# Stepwise changes to a nanobody against interleukin-1

Target, interleukin-1: SYLTVTVTIMPCKYPESLEKGKGVPIYLGIKQPEMCLYCEDIGGKPTLQLKNQKILDLYNHAEPVKPFLFYHETTGRTSTFESVAFPGWFIASSETNQPIFLTSELGNVYNTAFQLDFKV

Starting nanobody, numbered sequentially along the chain: EVQLLESGGGEVQPGGSLRLSCAASGFTSSLAYMSWYRQAPGKQREWVSIIFPYGSTDYAESVKGRFTISRDNAKNTLYLQMSSLRAEDTAVYYCARSNYGGGYRSEGGFDYWGQGTLVTVKP

A model of the two together, with the target as the first chain:
Amino acid sequence: SYLTVTVTIMPCKYPESLEKGKGVPIYLGIKQPEMCLYCEDIGGKPTLQLKNQKILDLYNHAEPVKPFLFYHETTGRTSTFESVAFPGWFIASSETNQPIFLTSELGNVYNTAFQLDFKV
Amino acid sequence: EVQLLESGGGEVQPGGSLRLSCAASGFTSSLAYMSWYRQAPGKQREWVSIIFPYGSTDYAESVKGRFTISRDNAKNTLYLQMSSLRAEDTAVYYCARSNYGGGYRSEGGFDYWGQGTLVTVKP
Repeated sequence: SYLTVTVTIMPCKYPESLEKGKGVPIYLGIKQPEMCLYCEDIGGKPTLQLKNQKILDLYNHAEPVKPFLFYHETTGRTSTFESVAFPGWFIASSETNQPIFLTSELGNVYNTAFQLDFKV
Repeated sequence: EVQLLESGGGEVQPGGSLRLSCAASGFTSSLAYMSWYRQAPGKQREWVSIIFPYGSTDYAESVKGRFTISRDNAKNTLYLQMSSLRAEDTAVYYCARSNYGGGYRSEGGFDYWGQGTLVTVKP
């Protein structure tokens, strides 16, 4: 692939109403095109989407925008990202070159543990 | 065990500067919500500034442009650089931490507090 996608992370500034002990609530975005990861119920199933949405607008919003939030939890050198809107559902990848998605099935066919490299 | 130890307080003339430090242990401060609060005599404790996970910051209106919060991840230390100090800045300054924030909207969101360091701005 010749296309490079930069993932942007911004914390929720108002986490008082969110669950404690599940990691840092964060918004996740991409830069080109400028979009954010977003969770919604499609056909009765929590589904990961990309939405035309500036991450800075979510960050500056006066209340948590839960469909766009994920709990970022670290374990050793790896990170997980659980949907705030859909507890128990995590960002996952498959072993093939397929889009990322949400899963409630942990620790088997799908990878929910990611390594983050922070760029300056 | 989480511990927070403030230092750097003292007496200063109006218009002067001080830098407060908060030495942190027992957690990784770069992934925590960390705030400075202050309490003047006879008043309720009030929020001053926050540094969020991943490094963005915010300030109370009364201190914007005069105070700067920062964090040295290598030293696990939070700082508050105060300049253009005024009499109303006189207070005990507290460092506070939460993994889940809430600071400037609710003190209840912060689960660990330091013992405080006194800043006195002479009249």

All structures were computed rather than measured, so every effect on binding is a prediction.

Step 1. L31M+R105M left the predicted stability of the complex essentially unchanged. In the binder's CDR1, methionine only grazed the target, as leucine had. In CDR3, R105 had rested against target Y14, hydrogen-bonded to the backbone of target A62 and formed a salt bridge with target E63. M105 kept none of these contacts, suggesting that they contributed little. The starting design remained the running best.

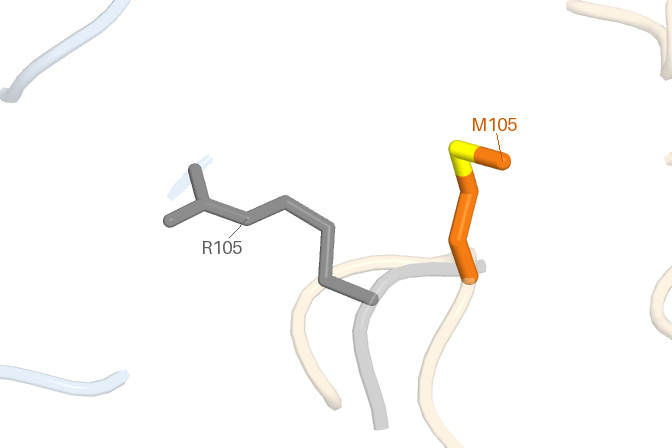
R105M, with the old binder overlaid on the new pose, the old side chain gray and the new orange; target residues, blue elsewhere, are too distant to appear. In every panel, a dashed line is a polar contact in that particular model; the text goes by what most predictions agree on, which may be fewer bonds.

Step 2. The takeaway for S56F+D58E+S106N was that predicted binding improved. In CDR2, F56 traded serine's hydrogen bond to target Y59 for broader packing against target M10, P11 and Y59. D58 had only brushed target K13, whereas glutamate, one methylene longer, formed a salt bridge with it and a hydrogen bond to target Y59. In CDR3, N106 grazed target E16, and Y100 stopped packing against target K20. The CDR2 contacts plausibly explained the gain, although no change was isolated. This variant became the running best.

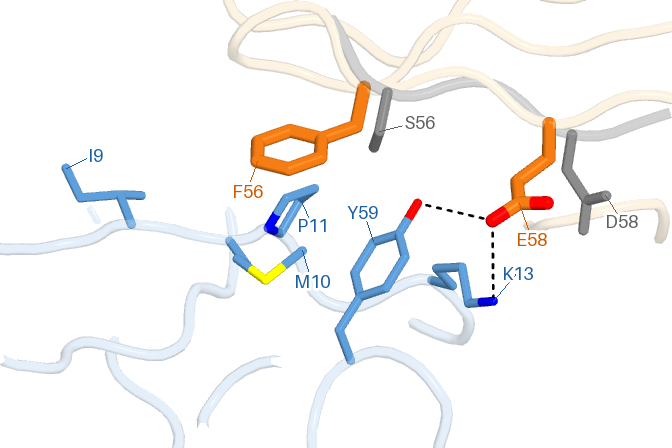
S56F+D58E with target I9, M10, P11, K13 and Y59.

Step 3. According to the prediction, G101Y+G102W+N106E made the binder far worse at holding the target. The two CDR3 glycines had lain lightly against the region around target P15, and the variant could not be placed reliably. Large rings may have crowded this surface or restricted the loop's backbone, while E106 may have repelled target E16. The changes were discarded.

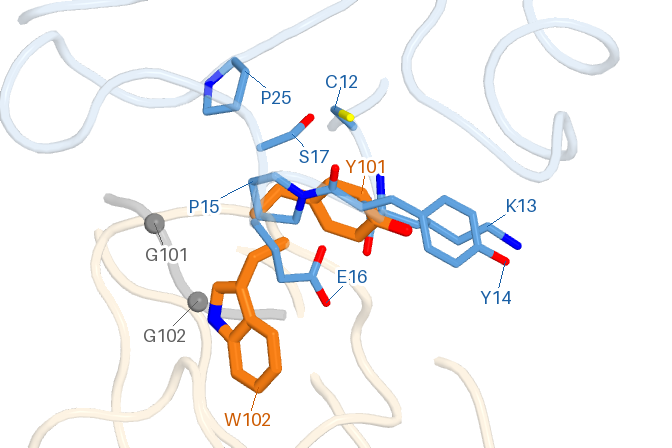
G101Y+G102W overlaid on the earlier pose, with target C12 to S17 and P25.

Step 4. For the Y33D+Y54F+G109E variant, predicted binding deteriorated sharply. No dependable binding arrangement emerged. Binder Y33 had hydrogen-bonded to the backbone of target C12 and packed against target P15, a combination that a short, charged aspartate was unlikely to reproduce. F54 lacked the hydroxyl that had bonded to target H72, and G109 had made no lasting contact. The running best was retained.

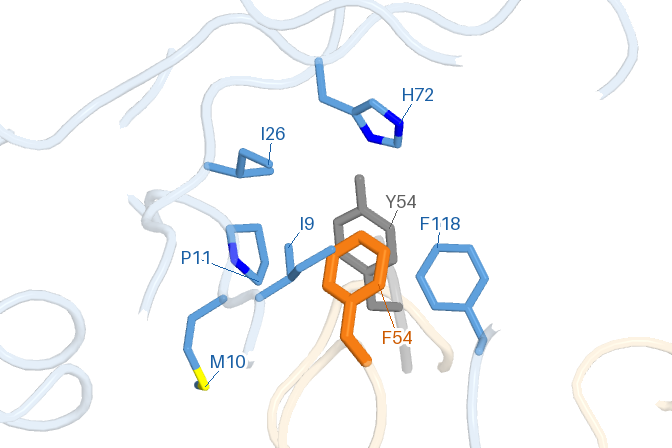
Y54F with target I9, M10, P11, I26, H72 and F118.

Step 5. Put simply, Y33F+Y54F+N106F was predicted to make the binder stick far less tightly. Its position on the target became uncertain. Binder positions 33 and 54 kept their rings but lost the hydroxyls that had bonded to target C12 and H72, hinting that aromatic packing alone was insufficient. However, the bulky F106 may also have contributed. None of the changes was kept.

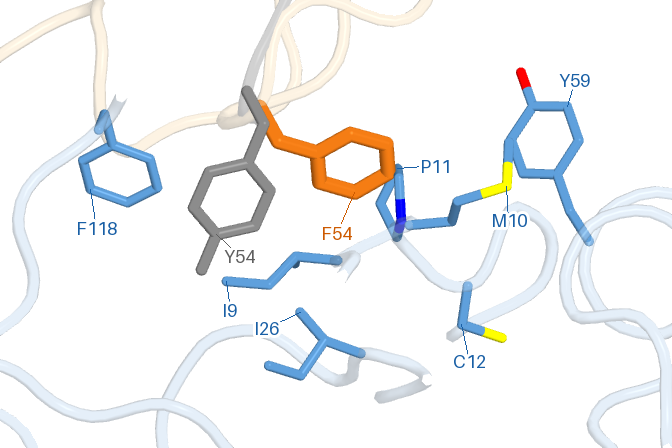
Y54F overlaid on the earlier pose, with target I9 to C12, I26, Y59 and F118.

Step 6. What E58D+N99S+N106S produced was much weaker predicted binding. D58 kept the hydrogen bond to target Y59 but lost the packing and salt bridge with target K13, consistent with a benefit from glutamate's reach. Neither new serine engaged the target steadily. Binder Y100 and Y104 also lost their packing against target G23 and Y14, respectively, so a shift in CDR3 may have added to the cost. The running best stood.

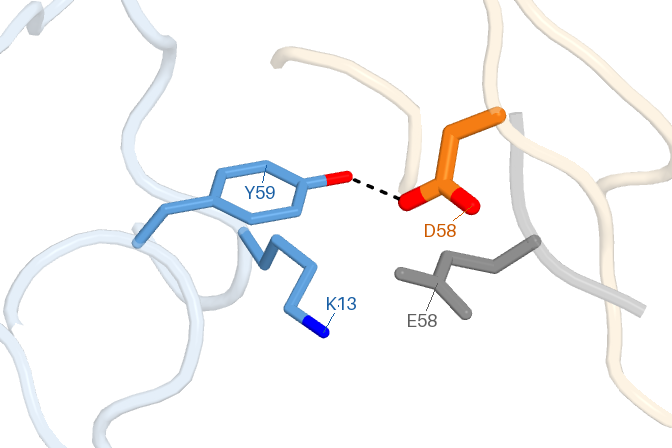
E58D with target K13 and Y59.

Step 7. The outcome of F52L+Y104V was a more stable modelled complex. In CDR2, leucine covered target P11 and K13 as phenylalanine had. In CDR3, valine preserved the packing against target K13 and Y14 and added a backbone-to-backbone hydrogen bond with that lysine. Because β-branched residues favor an extended backbone, valine may have helped align the two chains, though its share of the gain was not isolated. Both changes entered the running best.

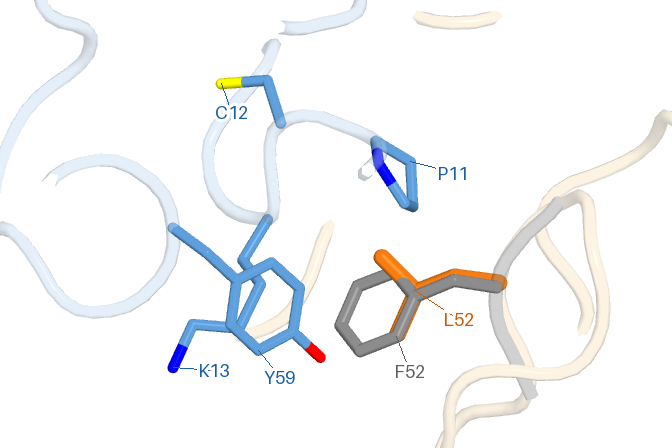
F52L with target P11, C12, K13 and Y59.

Step 8. For T57Q+G103Q, the takeaway was that predicted binding deteriorated. Q57 lost threonine's faint contact with target Y59, and Q103 only skimmed target K13 and Y14. Nearby, binder V104 lost its backbone hydrogen bond to target K13, and binder N106 lost the packing it had by then made against target E16. Replacing the flexible glycine may have reshaped this part of CDR3. The pair was dropped.

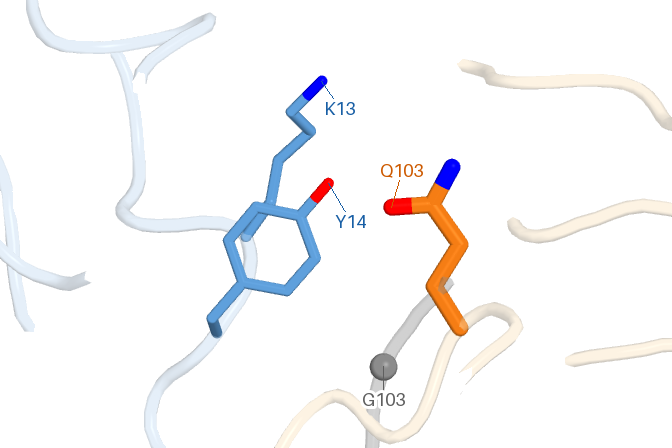
G103Q with target K13 and Y14, the old binder overlaid on the new pose.

Step 9. According to the prediction, A32S+F110Y made the binder no better or worse at holding the target. Each change added a hydroxyl, one in CDR1 and one in CDR3, but neither position contacted the target consistently before or after. The running best stayed as it was.

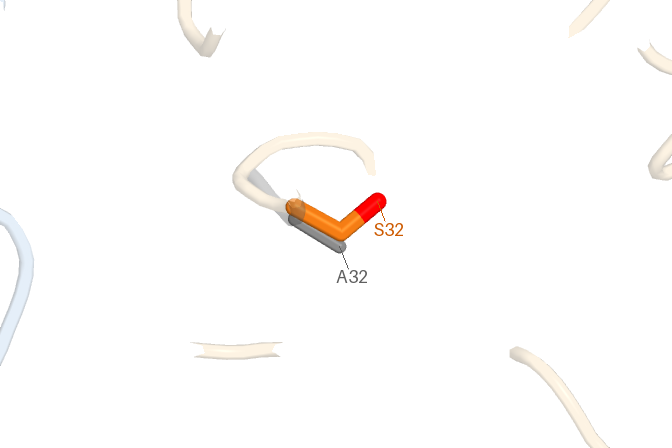
A32S, with no target residue near enough to be drawn.

Step 10. For the L52V+P53F+Y54L+F56W variant, computed binding deteriorated greatly. The original CDR2 residues had covered a largely nonpolar patch, with Y54 alone contacting target I9, P11, V24, I26, H72 and F118. The replacements were also hydrophobic, yet gave no credible complex. Shape, the rigidity of binder P53 or the hydrogen bond to target H72 therefore probably mattered beyond hydrophobicity. The variant was set aside.

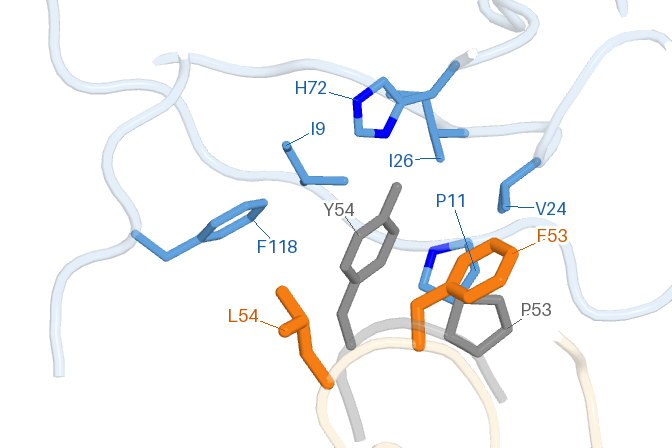
P53F+Y54L overlaid on the earlier pose, with target I9, P11, V24, I26, H72 and F118.

Step 11. In short, G101E+R105N made the modelled binder stick far less tightly. No reliable placement was found. R105 had leaned on target Y14, but its replacement had been tolerated in step 1, which directed suspicion toward G101E. Glutamate introduced bulk and negative charge near target P15 and E16. Together with step 3, this suggested that binder position 101 needed glycine's small size or flexibility. Neither change was carried forward.

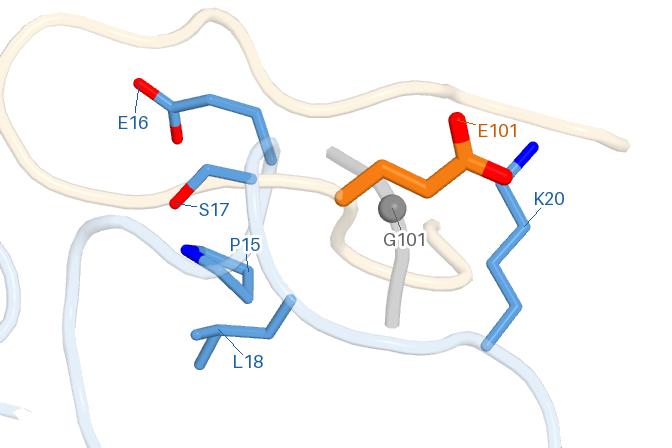
G101E overlaid on the earlier pose, with target P15 to L18 and K20.

Step 12. What L31T+F56W+Y100H+N106V produced was a large drop in predicted binding. Binder L31 and Y100 had touched the target only lightly, whereas N106 had packed against target E16, and F56 against target M10, P11 and Y59. Tryptophan, also present in step 10, may have been too large for that site, but without a trustworthy pose the contacts could not identify the cause. The running best was unchanged.

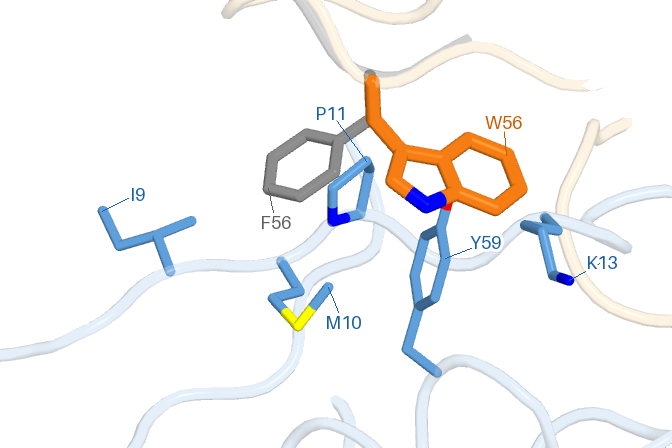
F56W overlaid on the earlier pose, with target I9, M10, P11, K13 and Y59.

Step 13. Y33F+F56T+E58G+V104L strongly destabilized the predicted complex. The binder, which no longer had a well-defined position, lacked the hydroxyl directed at target C12, the ring lying on target M10 and P11, and the carboxylate paired with target K13. V104L also replaced the residue whose backbone had bonded to that lysine. Any of these could have contributed, and all were discarded.

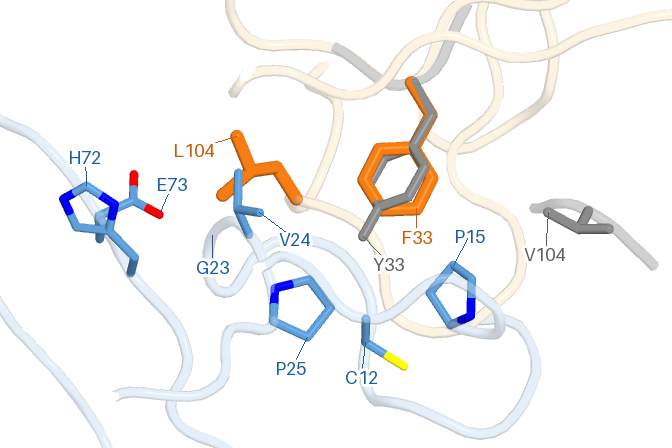
Y33F+V104L overlaid on the earlier pose, with target C12, P15, G23 to P25, H72 and E73.

Step 14. The takeaway for A32S+F56Y+Y100D+F110Y was improved predicted binding. Y56 stopped packing against target Y59 but stayed on target M10 and P11 and gained a hydrogen bond to the backbone of target I9. Where Y100 had made only glancing contacts, D100 packed against target K20 and G23 and hydrogen-bonded to the backbone of target G21. Binder D111 also gained a salt bridge with target K20. A small acidic residue plausibly suited this loop of lysines and glycines. Binder S32 and Y110 made no lasting contact and had been neutral in step 9, so the gain probably came from F56Y, Y100D or both. All four changes joined the running best.

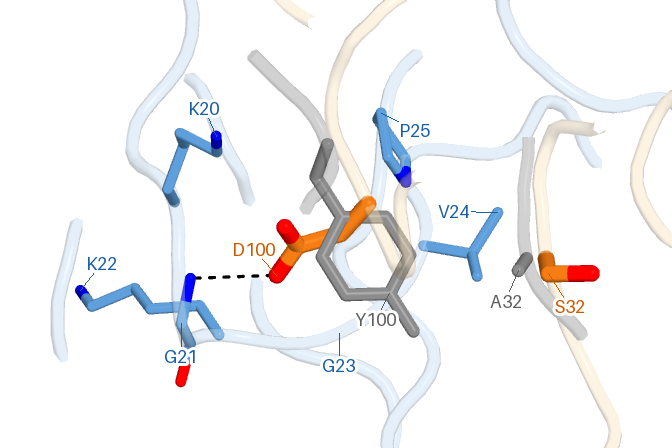
Y100D+A32S with target K20 to P25.

Step 15. According to the prediction, P53L+E58D left the binder much less able to hold the target. The variant's binding geometry was unresolved. P53 had sat against target P11 and V24 and may have held CDR2 in shape, while shortening E58 risked its pairing with target K13, as in step 6. The running best was retained.

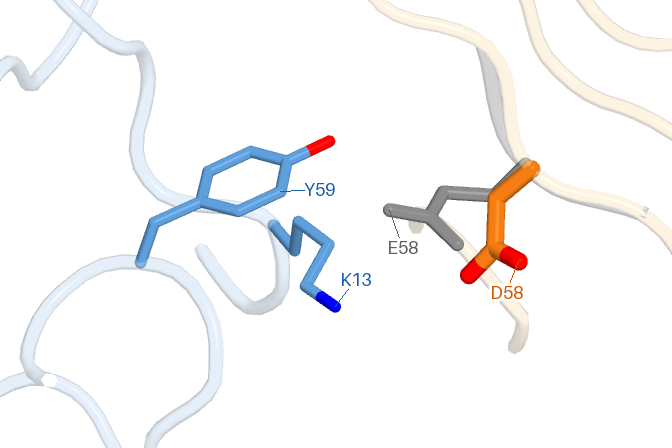
E58D overlaid on the earlier pose, with target K13 and Y59.

Step 16. For the L52F+D100Y variant, modelled binding deteriorated markedly. Both changes restored starting residues. F52 still packed against target P11 and K13, but neighboring binder P53 lost its packing with target P11. Y100 lay against target G21, G23 and V24, without aspartate's hydrogen bond or its contact with target K20. The smaller residues appeared to fit better, although their effects were not separated, and both stayed in the running best.

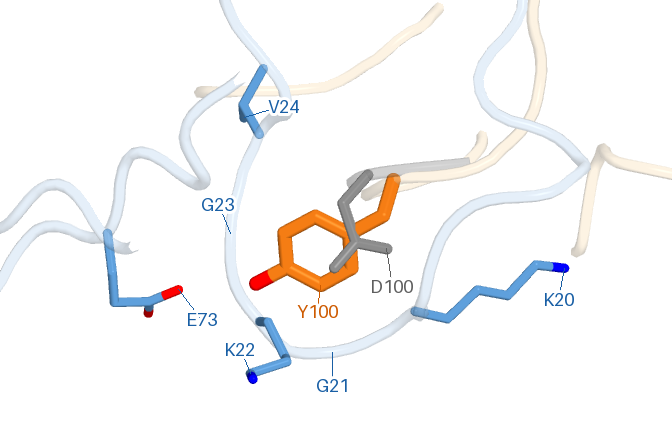
D100Y with target K20 to V24 and E73.

Step 17. Put simply, L52F+Y54F+Y56F+E58D was predicted to make the binder stick less tightly. F54 and F56 could not hydrogen-bond to target H72 and I9, and F54 also lost its packing against target I9 and P11. Binder Y33, P53 and D111 lost their respective interactions with target C12, P11 and K20. F52, F56 and D58 all packed against target Y59, and this time aspartate kept the salt bridge with target K13. The decline may thus have reflected the missing hydroxyls and a wider rearrangement more than the shorter acid. The variant was not kept.

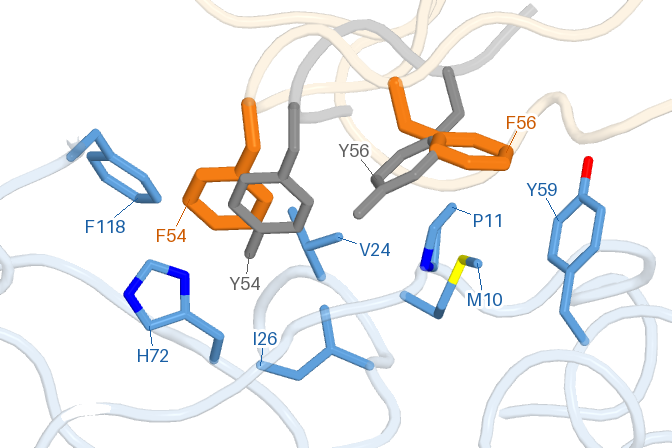
Y54F+Y56F with target M10, P11, V24, I26, Y59, H72 and F118.

Step 18. What Y33E+P53L produced was far weaker computed binding. No convincing pose remained. Glutamate replaced the ring and hydroxyl that had engaged target P15 and C12, and leucine replaced the rigid proline beside target P11 and V24. The result echoed earlier losses involving these binder positions without showing which mattered more. The running best stood.

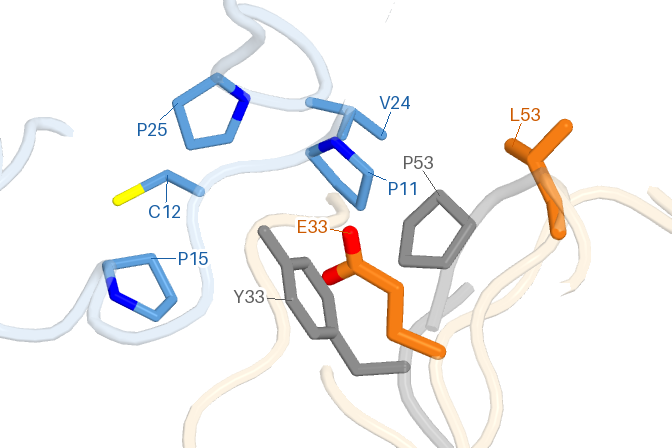
Y33E+P53L overlaid on the earlier pose, with target P11, C12, P15, V24 and P25.

The best design overall came from step 14 and carried A32S+F52L+S56Y+D58E+Y100D+Y104V+S106N+F110Y. It was predicted to bind far better than the starting nanobody, and its interface was modelled with confidence.

Final nanobody: EVQLLESGGGEVQPGGSLRLSCAASGFTSSLSYMSWYRQAPGKQREWVSIILPYGYTEYAESVKGRFTISRDNAKNTLYLQMSSLRAEDTAVYYCARSNDGGGVRNEGGYDYWGQGTLVTVKP

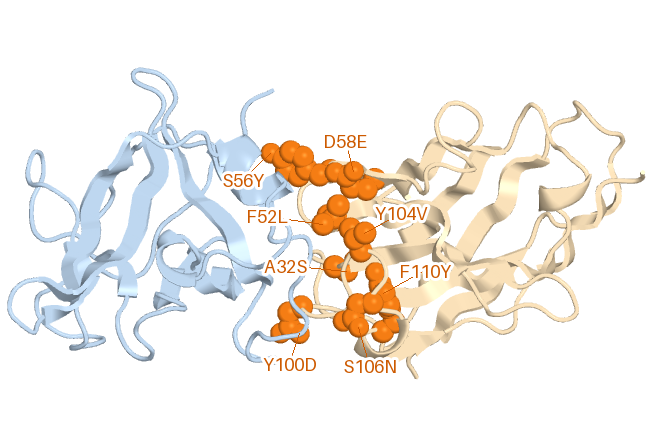
The final complex, with the target pale blue, the binder pale orange and side chains that differ from the start as orange spheres.

The predictions favored a binder that combined close packing with hydrogen bonds to the target's backbone. In CDR2, this meant leucine at 52 and proline at 53 against target P11, tyrosine at 54 on the nonpolar patch beside target H72, and tyrosine at 56 reaching the backbone of target I9. Glutamate at 58 paired with target K13 more consistently than aspartate did. In CDR1, tyrosine at 33 engaged target C12 and P15. In CDR3, the favored residues were valine at 104, backbone-bonded to target K13, and aspartates at 100 and 111 near target K20.

The predictions disfavored variants that replaced binder Y33, P53 or the glycines at 101 to 103, removed the hydroxyl of Y54, shortened E58 or placed tryptophan at 56. Because changes were always made in combination, these preferences at individual positions remained inferences.